# Reading a nanobody interface on an Arthrobacter monooxygenase

The target is an antibiotic biosynthesis monooxygenase from Arthrobacter. The site in question combines an exposed helix face, a hydrophobic recess between helices and strands, and a neighboring loop.

Target sequence: MYVVVNTLEITPDTAEAFEKAFIDSMAHLEGVPGLGRSTLMRPEGSSNTYLSTMEFDSKESFLAWLKSDSFKASHSDDQAPGMQAPNAVASYTVIKDTAA

The binder is a nanobody (VHH), starting from this sequence: EVQLVESGGGLVQAGGSLRLSCAASGFSVGINNMGWYRQAPGKQRVVVASILRNGTTFYPDSVKGRFTISRDNAKNTVYLQMNSLKPEDTAVYYCAKMSVGPLSMTYHWGQGTQVTVSS

Predicted starting complex, target first:
Amino acid sequence: MYVVVNTLEITPDTAEAFEKAFIDSMAHLEGVPGLGRSTLMRPEGSSNTYLSTMEFDSKESFLAWLKSDSFKASHSDDQAPGMQAPNAVASYTVIKDTAA
Amino acid sequence: EVQLVESGGGLVQAGGSLRLSCAASGFSVGINNMGWYRQAPGKQRVVVASILRNGTTFYPDSVKGRFTISRDNAKNTVYLQMNSLKPEDTAVYYCAKMSVGPLSMTYHWGQGTQVTVSS
């Protein structure tokens, strides 16, 4: 299993708008080949750090998704020079899964 | 090319009203998440209104009931109606396009328009 983790720093003032926008973007994930569970996690306590996870059955499925219309529909218009993204993306290979 | 041009800023007396406009090009405002932000001197840029592509709006408590975001898709323009203005509303106001997806969150900013509220 290949897991992609997106870490986002969201201020409380923008949290409600961010949550709705992010959840709306996740509608484009329906039917993506090899994609299982996707989550958006709200921080507990005093943290401003949101996590989003995507569970692909393989790295190949993730790479195929990056080339897909689903990916383009969920990430349109990332073209402006000098824009700063308030998130970090990291990829992981699952080496132990107790549910499988 | 994505471009956002704000206008309508100026000097206004406390209790007054002002309407900001954001003319957009290179994309359609009606299918994108848009917002208004402000930055006072020495402070961080903060959101004052958002309108999502489905039309849902959000406001922080500091401006709720006083500020209204709207859009005109035919003119590709986003507006901020500001009523009951206070001196603490003095800031540079920026229009923004917020692109949110499962792997990224990015902003496109305009150049800003100054709003000054005198007491």

All structures and outcomes here come from computational prediction, and real binding may differ. Residues are numbered sequentially along each chain, not by an antibody scheme.

At the start, the binder's CDR2 lies against the target helix carrying A17, K20 and A21, while CDR3 reaches in toward target W65, F71 and V89. Each round changes the binder and compares it with the baseline, the best design up to that point.

## Round 1: N54D

Binder N54, in CDR2, has no steady contact with the target. What happens when it takes on a negative charge?

Result: The change is computed to be favorable and joins the baseline. D54 forms a salt bridge with target K20, and binder T56 now rests against that lysine too. These gains apparently outweigh two costs at target D24, which has a like charge nearby and loses its salt bridge to binder R53.

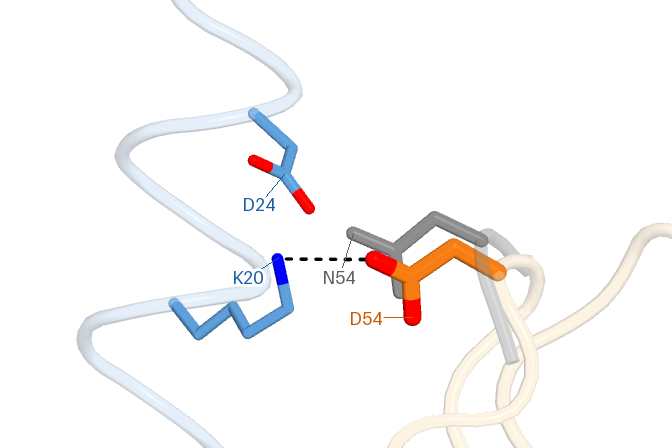
N54D beside target K20 and D24, with the old side chain in gray, the new one in orange and target residues in blue. Only one of the repeated predictions is pictured each time, with dashes for its possible hydrogen bonds; some don't hold up in repeat predictions, and the text doesn't count them.

## Round 2: M98W

In CDR3, M98 only grazes target A21. How does a bulky tryptophan fare here?

Result: The variant is predicted to bind more tightly, so W98 is carried forward. It packs against target A17 and A21, whose small side chains probably leave room for a broad ring. Elsewhere, binder L52 gains contact with target A17, binder V100 reaches target F18, and binder S99 hydrogen-bonds to target S76.

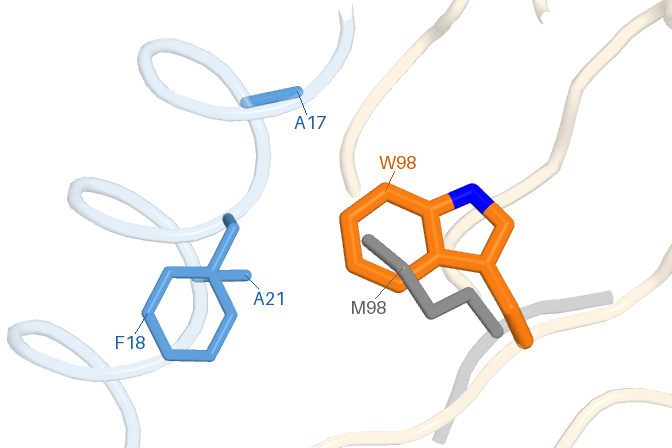
M98W with target A17, F18 and A21.

## Round 3: T106I

T106 of CDR3 makes only glancing contact with target Q84. Does a more hydrophobic side chain alter the picture?

Result: Predicted binding is about the same, and the baseline keeps T106. Isoleucine merely brushes target M83, so it probably buries too little surface to matter.

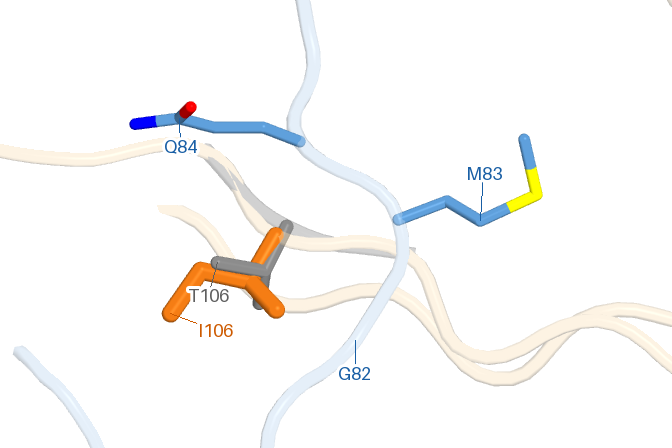
T106I near target G82, M83 and Q84.

## Round 4: L52F and K97Y

L52 in CDR2 sits against target A17, K20 and A21, while K97 in CDR3 forms a salt bridge with target D78. What follows when both become aromatic?

Result: The pair is computed to be strongly unfavorable and is dropped. F52 touches the same residues as leucine, but Y97 has no steady target contact. Binder V47 and P60 lose target D13, and binder T56 loses target K20, although new contacts appear at target A80, G82 and A85. The lost salt bridge and a shifted fit on the helix could each contribute; this round cannot separate them.

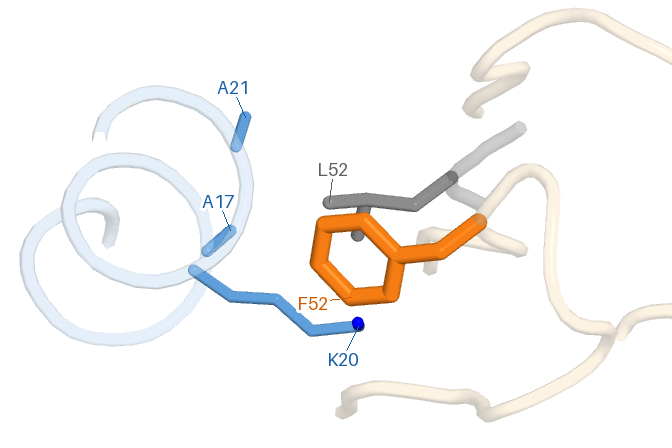
L52F against target A17, K20 and A21.

## Round 5: L52I

Isoleucine matches leucine in size but branches closer to the backbone. How does it compare with binder L52 against target A17, K20 and A21?

Result: The change is computed to be neutral, and L52 stays. I52 keeps target A17 and K20 while giving up A21, which suggests that a similar hydrophobic volume is enough.

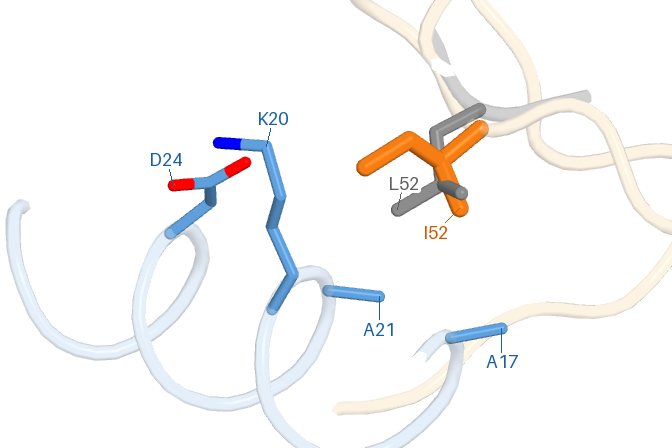
L52I with target A17, K20, A21 and D24.

## Round 6: Y107F

Y107 in CDR3 leans on target Q84 and shares a backbone hydrogen bond with target M83. Does removing its hydroxyl matter?

Result: Little difference in binding is predicted, so the baseline stands. F107 keeps the backbone bond, which needs no hydroxyl, and its ring now meets target A85. The bond from binder S99 to target S76 disappears at no evident cost.

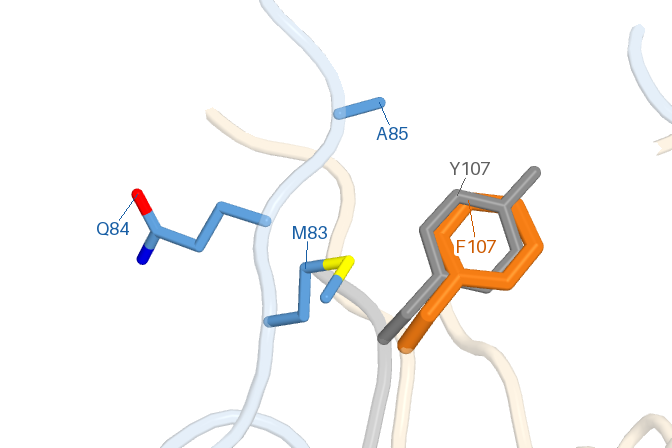
Y107F alongside target M83, Q84 and A85.

## Round 7: T56V

T56 in CDR2 rests against target K20. What does trading its hydroxyl for a methyl group do?

Result: The variant is predicted to bind about as well as the baseline and is not kept. V56 still touches target K20, so shape probably counts for more than polarity here. Binder S99 again loses its bond to target S76.

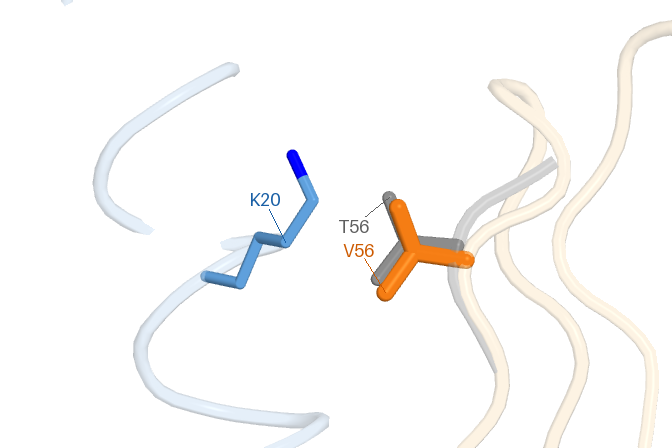
T56V next to target K20.

## Round 8: L52W

Binder L52 covers target A17, K20 and A21. What happens with tryptophan, the largest side chain, in its place?

Result: This design is predicted to bind much more weakly, and L52 remains. No reliable bound arrangement emerges, so new contacts cannot be described. A plausible explanation is that the ring is too large for the space between CDR2 and the helix.

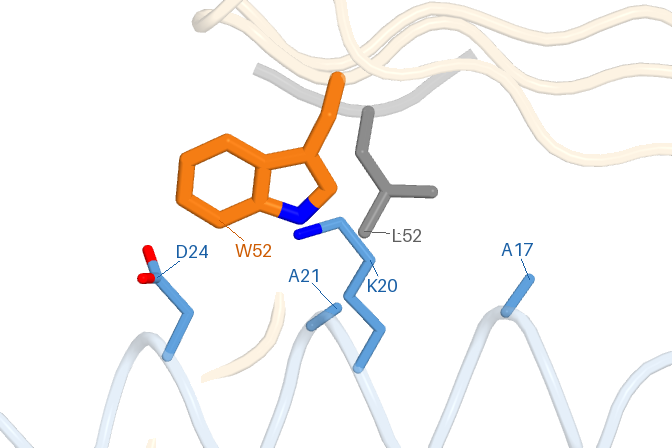
L52W with target A17, K20, A21 and D24.

## Round 9: D54Y and V100L

Binder D54 pairs with target K20 near D24, and V100 in CDR3 nestles among target F18, A21 and F22. How do a tyrosine and a leucine serve in these places?

Result: Together they are computed to be highly unfavorable, and neither is kept. The modelled complex is too uncertain to read. Tyrosine cannot form the salt bridge and leucine may crowd the target's aromatic rings, but either or both could be responsible.

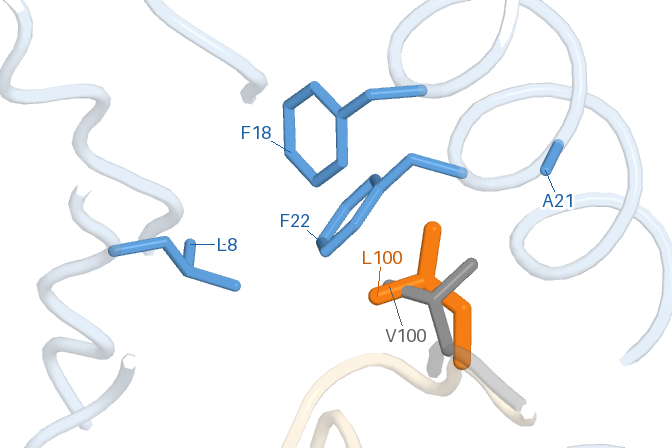
V100L among target L8, F18, A21 and F22.

## Round 10: L52F

Phenylalanine again replaces binder L52 on target A17, K20 and A21, this time with binder K97 intact. What does it do alone?

Result: Binding is predicted to be far weaker, leaving the baseline unchanged. F52 retains leucine's partners, but binder V47 loses target D13, and binder T56 and F58 both lose target K20. The ring seems to push its neighbors off the helix. L52F is thus sufficient for a large loss, and the separate effect of K97Y remains unknown.

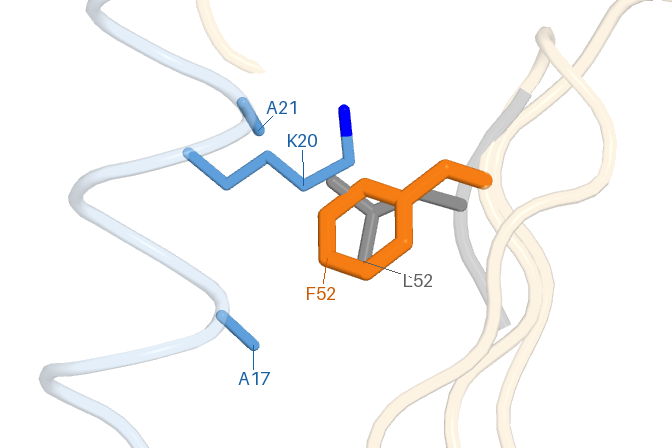
L52F beside target A17, K20 and A21.

## Round 11: F58Y

F58 of CDR2 lies across target E16, A17 and K20. Does a hydroxyl on its ring make a difference?

Result: The computed effect is neutral, and F58 is retained. Y58 holds target E16 and A17 but gains no hydrogen bond, which may be why it adds nothing. Both it and binder T56 lose touch with target K20, and binder S99 releases target S76.

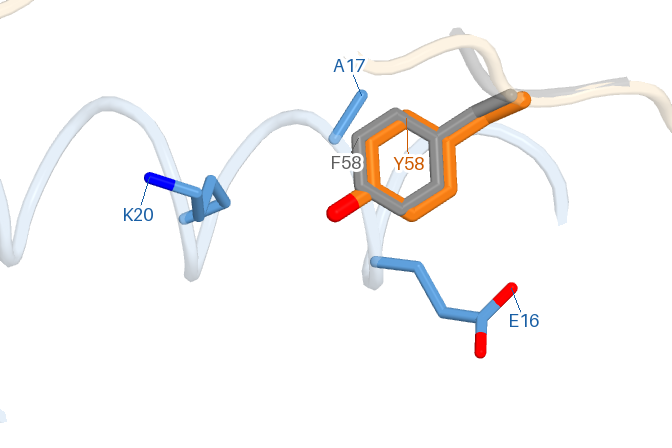
F58Y over target E16, A17 and K20.

## Round 12: L52N and D54P

Binder L52 contacts target A17, K20 and A21, and binder D54 bridges to that same lysine. How does CDR2 respond to an asparagine and a proline?

Result: The variant is predicted to bind much more weakly and is set aside. Its position on the target cannot be assigned with confidence. Asparagine puts a polar group on a hydrophobic contact, while proline removes the charge and restricts the backbone; any of these might explain the loss.

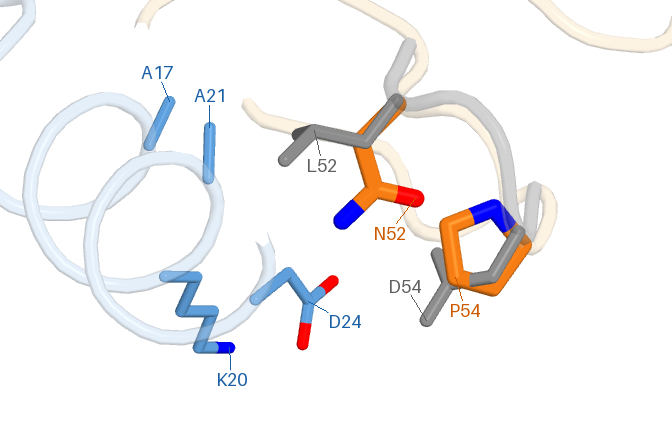
L52N and D54P with target A17, K20, A21 and D24.

## Round 13: D54E

Binder D54 lies near both the positive K20 and the negative D24 of the target. What if the acid is one carbon longer?

Result: Predicted binding hardly moves, and D54 stays. E54 has the same salt bridge and the same like-charged neighbor, so charge appears to matter more than reach. Binder L52 loses target A17 and binder T56 loses target K20, with no clear penalty.

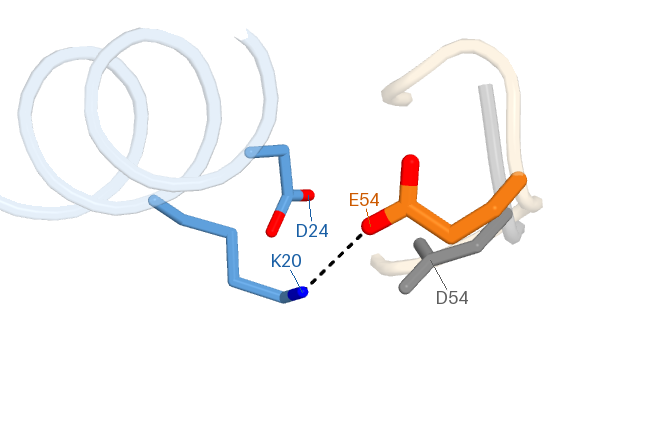
D54E near target K20 and D24.

## Round 14: N33H and M105F

N33 in CDR1 just skims target A21, and M105 in CDR3 touches target I10 and F18. What comes of placing a ring at each position?

Result: The pair is computed to be favorable, and both changes enter the baseline. H33 settles against target A21. F105 keeps target I10 and F18, adds L8, P86 and N87, and makes a backbone hydrogen bond to N87. Fuller packing of this largely hydrophobic patch is a likely contributor, though neither change is tested alone.

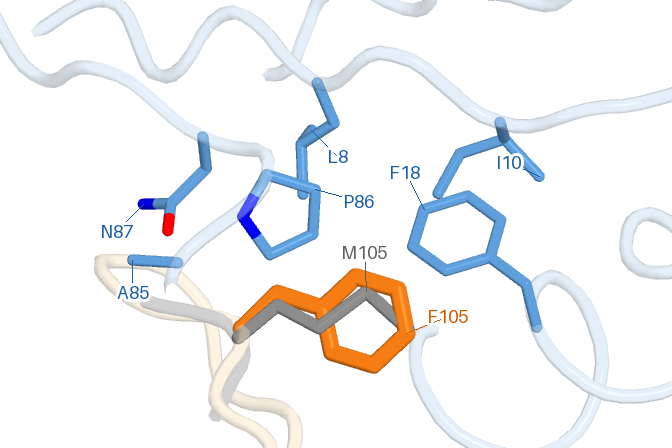
M105F among target L8, I10, F18, A85, P86 and N87.

## Round 15: L103V

L103 of CDR3 contacts target F62, W65, F71, H75 and V89, with backbone hydrogen bonds to H75 and N87. How does the shorter valine compare?

Result: The change is computed to be neutral, and the baseline keeps L103. V103 still meets target W65, F71 and V89 but loses the other contacts and the hydrogen bonds. The contacts do not explain why this costs so little.

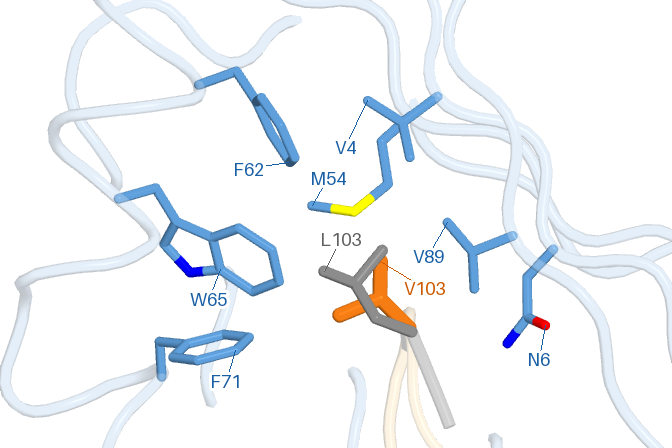
L103V with target V4, N6, M54, F62, W65, F71 and V89.

## Round 16: L103T

Binder L103 has largely nonpolar surroundings, including target F62, W65 and F71. What happens with a small, polar threonine there?

Result: The variant is predicted to bind about equally well, so L103 again stays. T103 packs only against target W65, but bonds to target H75 through both backbone and side chain. That may offset some lost packing, though the valine result suggests this position is simply tolerant of smaller residues.

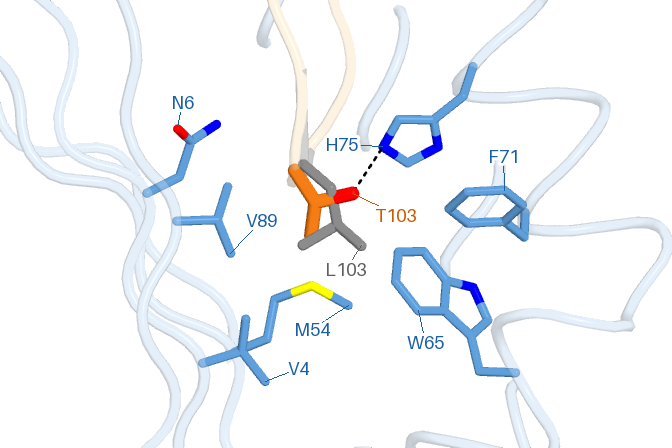
L103T with target V4, N6, M54, W65, F71, H75 and V89.

## Round 17: F58H and P102S

Binder F58 spans target E16, A17 and K20. P102 in CDR3 touches target L29 and H75 and makes a backbone hydrogen bond to target N6. What is the effect of making both more polar?

Result: The design is predicted to bind more weakly and is not carried forward. H58 keeps target E16 and A17 but loses K20. S102 keeps the bond to target N6, adds a backbone bond to H75, and packs against target M54 in place of proline's partners. Reduced hydrophobic contact or a looser CDR3 may be the cause, with neither change isolated.

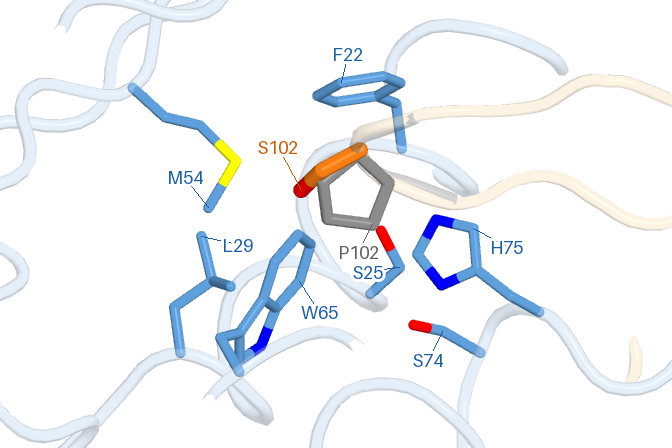
P102S amid target F22, S25, L29, M54, W65, S74 and H75.

## Round 18: F58M and F105V

Binder F58 lies on target E16, A17 and K20, and binder F105 on target L8, I10, F18, P86 and N87. How do nonaromatic hydrophobic residues do in their place?

Result: The combination is computed to be strongly unfavorable, and both phenylalanines stay. M58 keeps the same partners, whereas V105 touches only target F18 and A85, with a backbone bond to the latter. Binder L103 loses target F62, while binder Y107 and H108 gain contacts along target P81 to M83. An underfilled patch around binder position 105 is the likelier cause, but F58M may share in it.

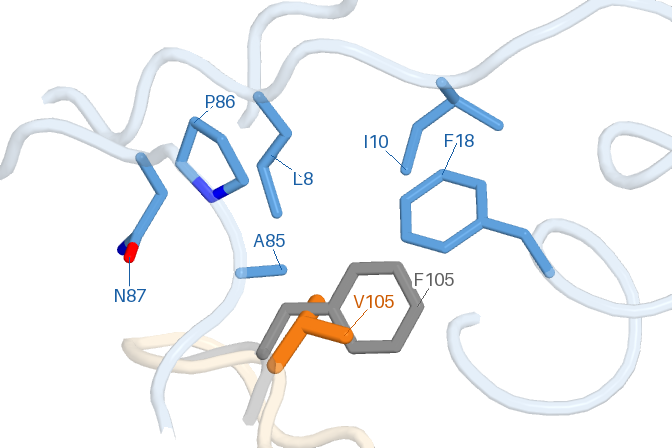
F105V with target L8, I10, F18, A85, P86 and N87.

## The design with N33H, N54D, M98W and M105F

The best design in the series is the baseline from round 14. It is predicted to bind much more tightly than the start, and its interface is modelled with confidence.

Its sequence: EVQLVESGGGLVQAGGSLRLSCAASGFSVGINHMGWYRQAPGKQRVVVASILRDGTTFYPDSVKGRFTISRDNAKNTVYLQMNSLKPEDTAVYYCAKWSVGPLSFTYHWGQGTQVTVSS

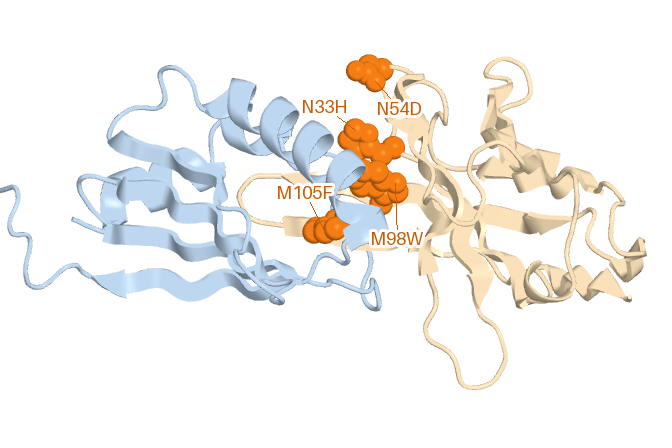
The whole complex, with the target in pale blue, the binder in pale orange and the side chains of N33H, N54D, M98W and M105F as orange spheres.

## What this target wants from a binder

Along the target helix, the predictions favor close hydrophobic cover of A17 and A21, with tryptophan at binder position 98 and leucine or isoleucine at 52. They also favor an acid at binder 54, either aspartate or glutamate, to pair with target K20. Phenylalanine or tyrosine suits binder 58.

Deeper in, they favor binder F105 against target L8, I10 and F18, a benefit seen together with binder H33 on target A21. The best design also keeps binder V100, P102 and K97, the last now paired with target D77, although replacements for these are tested only alongside other changes. Binder 103 accepts valine or threonine despite leucine's extensive contacts, and the changes tried at 56, 106 and 107 are computed to be neutral.

The clearest thing to avoid is an aromatic ring at binder 52. With less certainty, because the evidence comes from paired changes, the predictions also argue against removing the acid at binder 54, replacing the proline at 102 or shrinking the side chain at 105.